Scientist: The surface this minibinder covers is an exposed strand edge and a neighbouring aromatic patch, bordered by polar loops, on a GAF domain-containing protein from Celerinatantimonas.

The target is: MMDWNNWLNDGCQALGMQSGIVTVCCGRHLTVVHHADRCDLVVSGDSYDRSNTFCNQVMVERNCVTYNAPAGFREQFRLGNIEIATSIQAYIGFPLIVRDAVFGTLSFSSTERKSEGFSAHDLFLVEMMAGDYVHYNLSPDQADL

The starting binder is: SSVKEILALIKLPHGILSISLEGDEYEVVLSVNGSDEVYEVENLSEDEVVELLERIAKDPNNAKEVVEEFKREKEEAEQ

Structure prediction before any mutation:
Amino acid sequence: MMDWNNWLNDGCQALGMQSGIVTVCCGRHLTVVHHADRCDLVVSGDSYDRSNTFCNQVMVERNCVTYNAPAGFREQFRLGNIEIATSIQAYIGFPLIVRDAVFGTLSFSSTERKSEGFSAHDLFLVEMMAGDYVHYNLSPDQADL
Amino acid sequence: SSVKEILALIKLPHGILSISLEGDEYEVVLSVNGSDEVYEVENLSEDEVVELLERIAKDPNNAKEVVEEFKREKEEAEQ
């Protein structure tokens, strides 16, 4: 029997990230259905509007999305005091896709920058984990559980 | 397998503006609160991002219209 919260915790350790979540779309909202969280960023059952999240960017791009808070961004783009929407400092996410439909996301986040960024191995790991989750939970044979 | 790096998510009165980089080109995407609608401008230079952000900062409640107008102006300039 797969323990998906422990599976996410293993992903957190492998990526050096504080939190891992699986979300699914319910209409216009993303619901956290599994979590591993070492710093109380999110818990399972939380629901939020998808337009306000990195997860929305993953769903729009239909591919891997990363964020690692860049130094000097405000000066580079002359932002002044414009409000940044998140306290998250690092994020990597991948879409959960079944037959061309995006059902949700697998993502990992941290309140600290990833000091050396995301490696090609990190990108591959998240893609592989997303594929595994879809296979076991969202495939046509298992989606009716 | 292109990876898009988000540089910032900027909170606006009616949505979230993302700025991202893929290769040497920037993209700006506006996601509107309470809507599936997104408005995007692709293939931006750094200077074009700065100009777009300056326009949005002057008129943040109308960011959708600003983004759409900027995209139209860029397409016309490239003809």

Colleague: Every structure and outcome here is computed, not measured, with each swap's effect inferred from the predicted interface. The binder's first strand pairs with the backbone of target T66, E83 and A85, while its helix lies against target F77, R78 and L79.

Scientist: Each mutant builds on the working design, the best so far. How do V to T at position 29 and V to W at position 50 affect binding?

Colleague: Predicted binding suffers. Binder V29, in the third strand, only grazed target Q57, while V50, in the helix, rested on target F77 and R78. The mutant has no reliable placement. Tryptophan may be too bulky there, but either swap could be responsible.

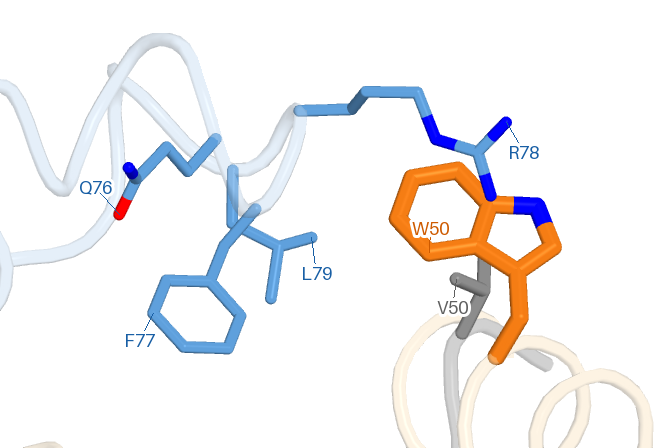
V to W at position 50 near target F77 and R78, with the old side chain gray, the new one orange and target residues blue. Dashes in these pictures mark polar contacts in a single prediction; only those that persist from model to model count as bonds in the text.

Scientist: Where does a mutant with V to T at position 3 and K to Q at position 11 stand?

Colleague: Far behind the working design, with no dependable pose predicted. Binder V3, just before the first strand, touched target L123, and K11, within that strand, lay against target E83 and A85. Threonine adds polarity at a hydrophobic contact and glutamine removes a positive charge beside an acid. Either might matter.

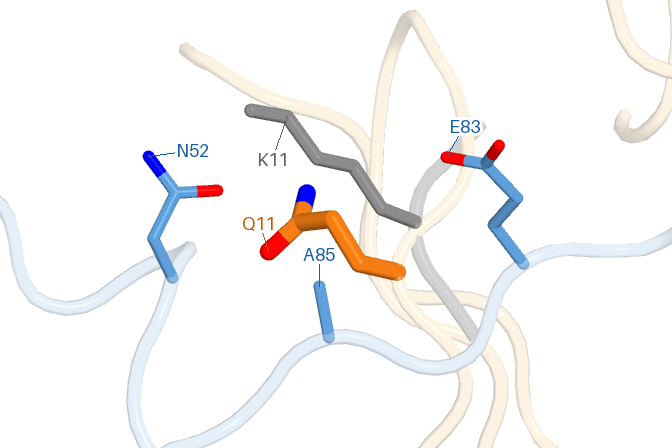
K to Q at position 11, with target N52, E83 and A85.

Scientist: Does V to A at position 3 strengthen or weaken binding?

Colleague: It is predicted to strengthen it. Alanine keeps the contact with target L123 and adds C64, perhaps because a small, unbranched side chain lets this loop settle closer. The swap enters the working design.

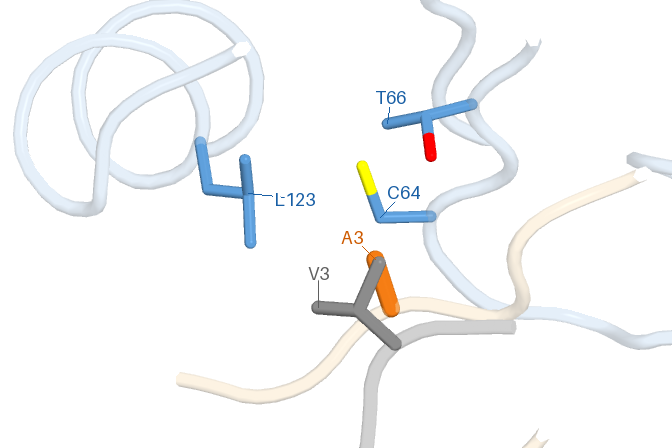
V to A at position 3, with target C64, T66 and L123.

Scientist: With E to F at position 5, is binding more or less avid?

Colleague: Much less avid, by prediction, and no convincing pose emerges. Binder E5, in the first strand, only brushed target T66, so its contacts don't explain so large a loss.

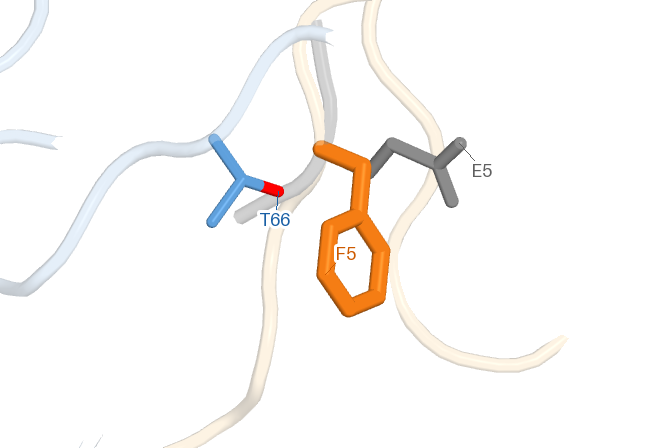
E to F at position 5 near target T66, overlaid on the earlier design's pose.

Scientist: What is the effect of K to Y at position 4, I to T at position 6 and E to N at position 27?

Colleague: Predicted binding suffers badly, leaving no trustworthy pose. In the binder's first strand, K4 formed a salt bridge with target E61, and I6 nestled among target F54, Q57, V65 and Y67. Removing binder E27's negative charge near E61 might help, but losing the salt bridge or the hydrophobic packing could outweigh that.

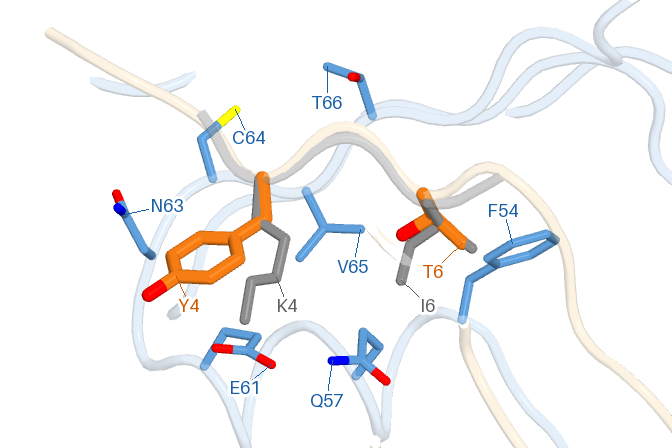
I to T at position 6 and K to Y at position 4, with target residues including F54, E61 and V65.

Scientist: Where do A to G at position 8 and V to L at position 29 leave us?

Colleague: Ahead in the prediction, so both stay. Glycine loosens the first strand's contact with target F73, while the longer leucine just reaches target Q57 and V60. Elsewhere, binder I16 gains target A85 and binder I19 gains target F77. The binder may seat itself differently, though neither swap can be credited alone.

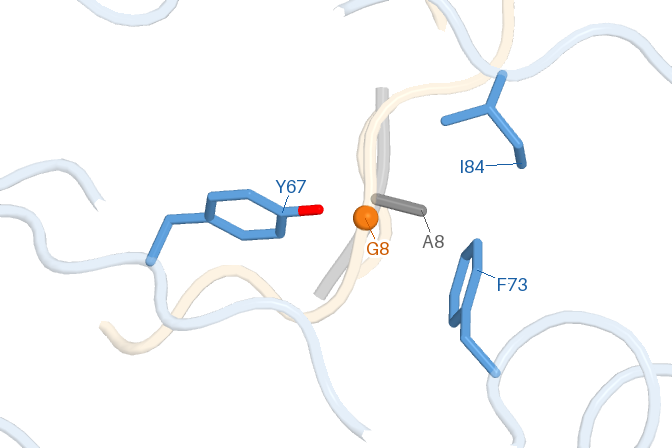
A to G at position 8, with target Y67, F73 and I84.

Scientist: Do I to T at position 6, L to F at position 7 and G to H at position 8 strengthen or weaken binding?

Colleague: They are predicted to weaken it greatly, and the placement becomes uncertain. These first-strand residues faced target F54, Y67, F73 and F77. Threonine makes a hydrophobic contact more polar, while two new rings may crowd the aromatics. Both mutants with T6 fare badly, but neither isolates it.

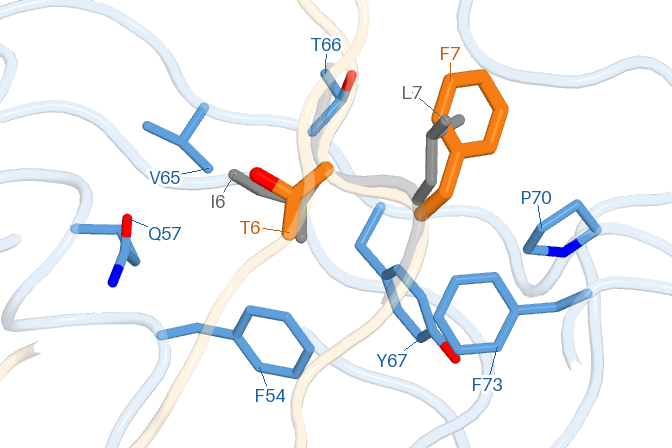
I to T at position 6 and L to F at position 7, overlaid on the earlier pose near target F54, Y67 and F73.

Scientist: Is binding more or less avid with I to S at position 16, D to E at position 36 and A to E at position 57?

Colleague: More avid, the prediction says, and all three carry forward. Binder S16, in the second strand, trades packing on target A85 for a hydrogen bond to target S51's backbone and contact with N52. Loop residue E36 reaches target G27 as well as R28. In the helix, A57 only skimmed target I82, whereas E57 packs against it and hydrogen-bonds to the backbone of target G80 and N81. Polar groups seem to suit these loops, though the credit can't be divided.

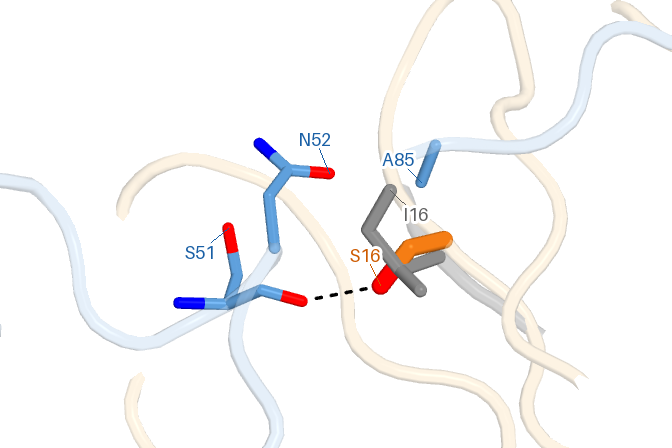
I to S at position 16, with target S51, N52 and A85.

Scientist: What does L to F at position 7 do alone?

Colleague: Predicted binding suffers. Leucine lay against target F73 and F77, while phenylalanine keeps F73 but exchanges F77 for P70. Binder G34 and E36 also lose contacts with target D49 and R28, suggesting that the larger ring shifts the binder.

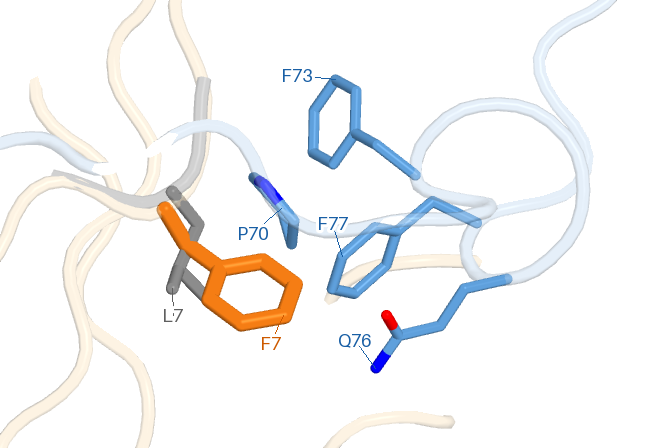
L to F at position 7, with target P70, F73, Q76 and F77.

Scientist: Where does the mutant with L to V at position 7 and V to E at position 32 stand?

Colleague: About level in the prediction, so the working design stays. Valine makes only light contact with the target aromatics, and position 32, in the third strand, grazes target S51 either way. Position 7 appears to tolerate shrinking better than growing.

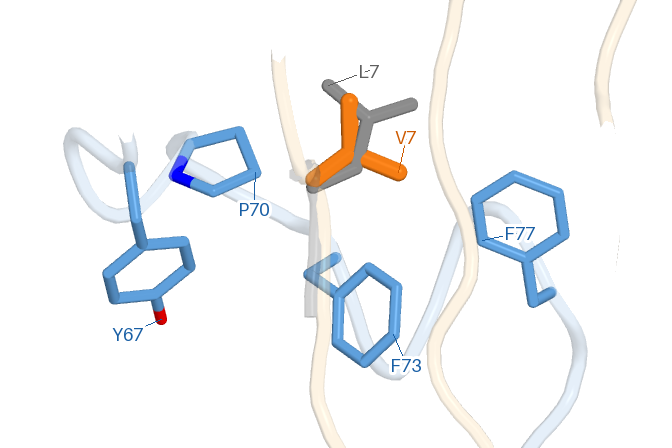
L to V at position 7, with target Y67, P70, F73 and F77.

Scientist: Do I to F at position 19, S to Y at position 31 and V to F at position 49 strengthen or weaken binding?

Colleague: They are predicted to weaken it sharply. Binder F19, in the second strand, keeps target F73 but loses F77. Y31, in the third, replaces serine's hydrogen bond to target N56 with one to Q57. F49, in the helix, still meets target F77, but binder L7 loses that contact and Y26 loses its bond to target Q76. The added rings together probably overfill the interface.

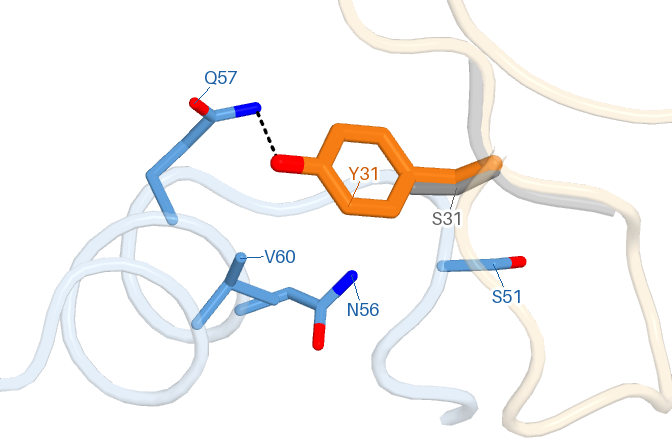
S to Y at position 31, with target S51, N56, Q57 and V60.

Scientist: Is binding more or less avid with L to M at position 9 and V to E at position 32?

Colleague: About equally avid, as modelled. Methionine, flexible and similarly hydrophobic, keeps target F54 and the first strand's backbone bond to A85, exchanging T53 for N52. Binder E32 again hardly engages target S51.

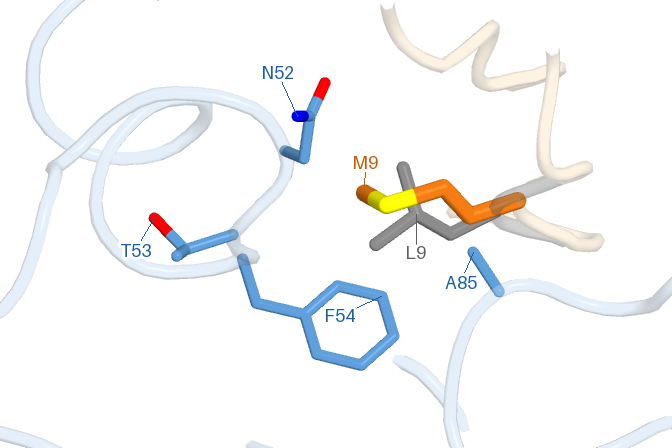
L to M at position 9, with target N52, T53, F54 and A85.

Scientist: How does S to N at position 2 affect binding?

Colleague: Predicted binding is essentially unaltered. At the binder's tip, either small polar residue only skims target N63, C64 and L123.

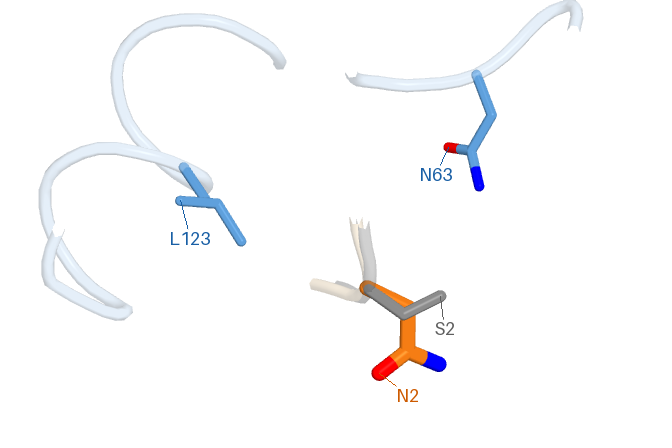
S to N at position 2, with target N63 and L123.

Scientist: Where does S to N at position 2 stand when joined by L to V at position 7 and E to G at position 25?

Colleague: Roughly level, by prediction. Binder N2 gains a backbone hydrogen bond to target N63, while V7 loosens contact with target F73 and F77. Position 25, in the third strand, has no lasting target contact either way.

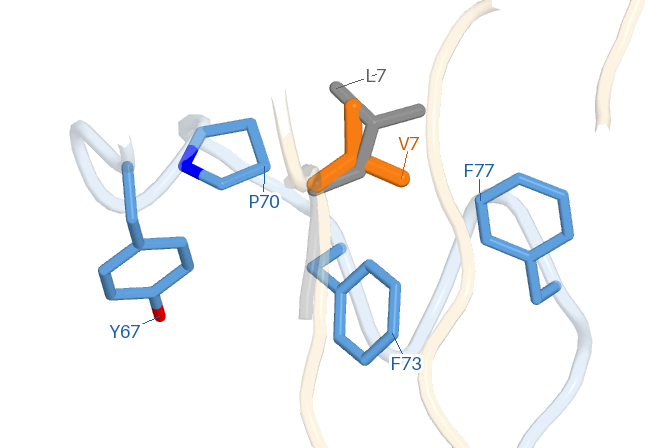
L to V at position 7, beside target Y67, P70, F73 and F77.

Scientist: Does G to H at position 34 strengthen or weaken binding?

Colleague: Neither, as predicted binding stays about the same. This binder loop residue keeps its backbone bond to target D49 and adds a side-chain one, but loses its bond to target R28. The changes may cancel.

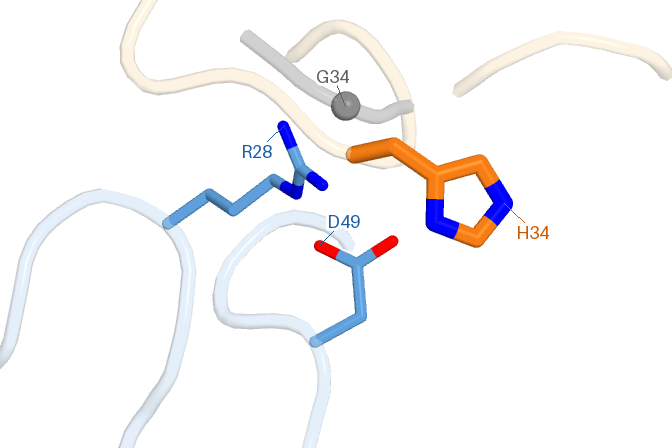
G to H at position 34, with target R28 and D49.

Scientist: Is I to V at position 6 more or less avid?

Colleague: Equally avid, near enough, in the prediction. Valine loses target V65 but keeps F54, Q57, Y67 and the backbone pairing with T66. It resembles threonine in shape, which hints that polarity may have hurt the T6 mutants.

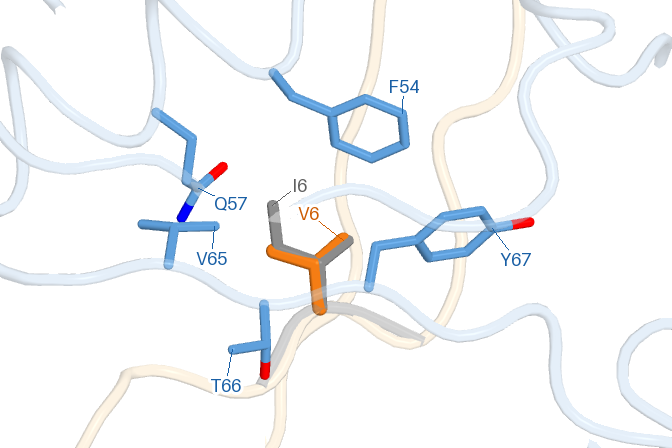
I to V at position 6, with target F54, Q57, V65, T66 and Y67.

Scientist: What is the effect of E to N at position 54?

Colleague: Predicted binding barely moves. This binder helix glutamate formed a salt bridge with target R78 at the start, but only brushes it in the working design, so asparagine has little to lose.

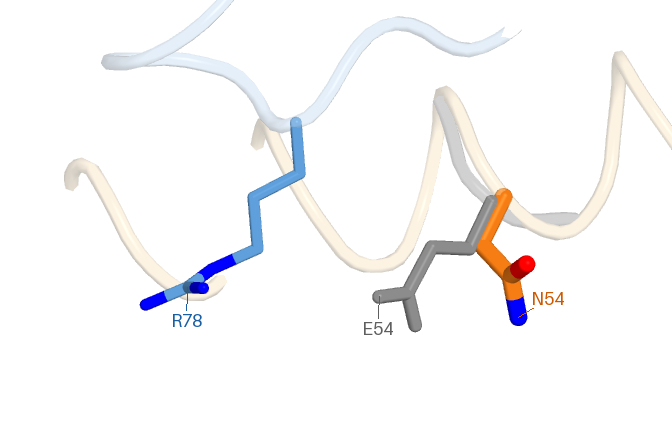
E to N at position 54, with target R78.

Scientist: Where does N to Y at position 33 stand?

Colleague: Predicted to be about level. The binder loop gives up hydrogen bonds to target S51 and N52, and tyrosine's packing against target D49 may compensate.

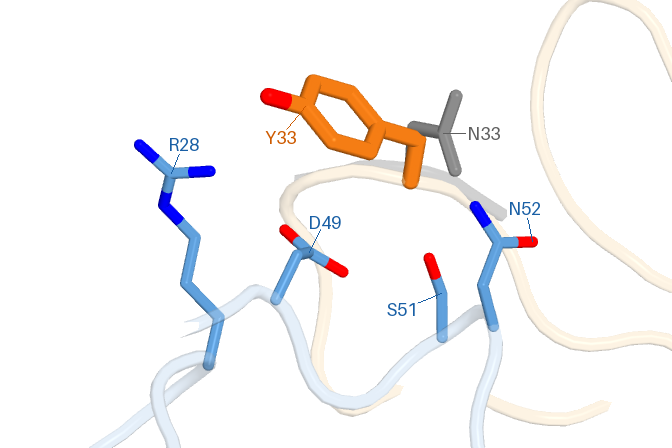
N to Y at position 33, with target R28, D49, S51 and N52.

Scientist: Do L to V at position 7 and E to K at position 40 strengthen or weaken binding?

Colleague: Neither, by prediction. Binder K40, in the fourth strand, turns a like-charge approach to target E61 into a salt bridge, while V7 keeps target F77 but loses F73. Since the other V7 mutants are also level, the new bridge seems to add little.

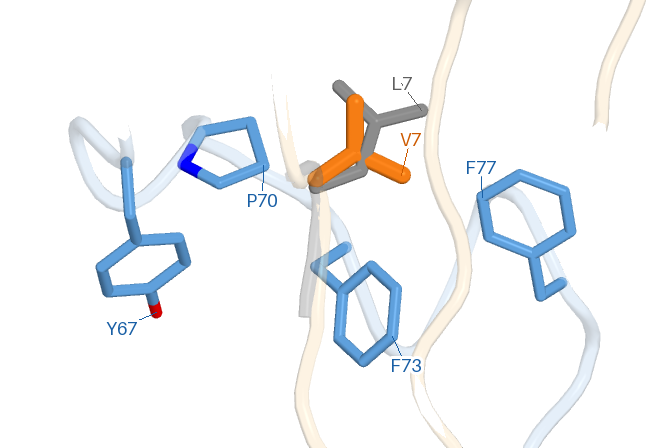
L to V at position 7, near target Y67, P70, F73 and F77.

Scientist: Which design is best overall?

Colleague: The working design with A3, G8, S16, L29, E36 and E57. It is predicted to bind far better than the start, with a confidently modelled interface.

Its sequence is: SSAKEILGLIKLPHGSLSISLEGDEYEVLLSVNGSEEVYEVENLSEDEVVELLERIEKDPNNAKEVVEEFKREKEEAEQ

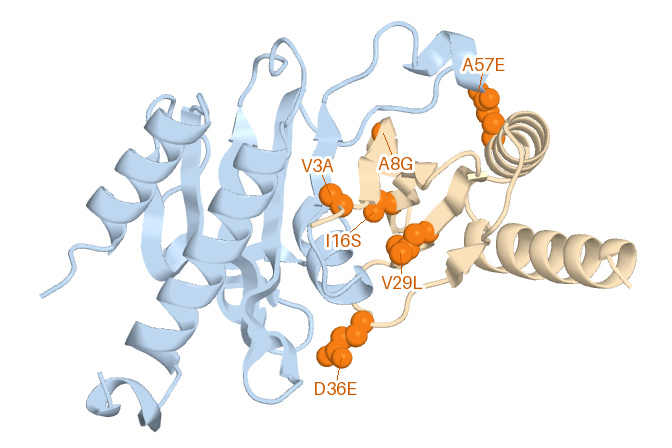
The final complex, with the target pale blue, the binder pale orange and side chains that differ from the start as orange spheres.

Scientist: So what does this target want from a binder?

Colleague: The predictions favor a strand paired with target C64, T66, E83 and A85, with a small alanine at binder position 3 and moderate hydrophobic side chains at 6, 7 and 9. Binder I19, V49, V50 and L53 complete the packing around target F73 and F77. Polar S16 and E57 hydrogen-bond to the target's loop backbones, though they arrived together with E36, as G8 did with L29. Binder K4 and K11 are worth keeping beside target E61 and E83, although neither was changed alone.

The predictions disfavor phenylalanine at binder position 5 or 7 and, less certainly, threonine at 6 or several new rings at once. Binder positions 2, 32, 33, 34 and 54 accept the swaps tried, but extra contacts there bring no predicted gain.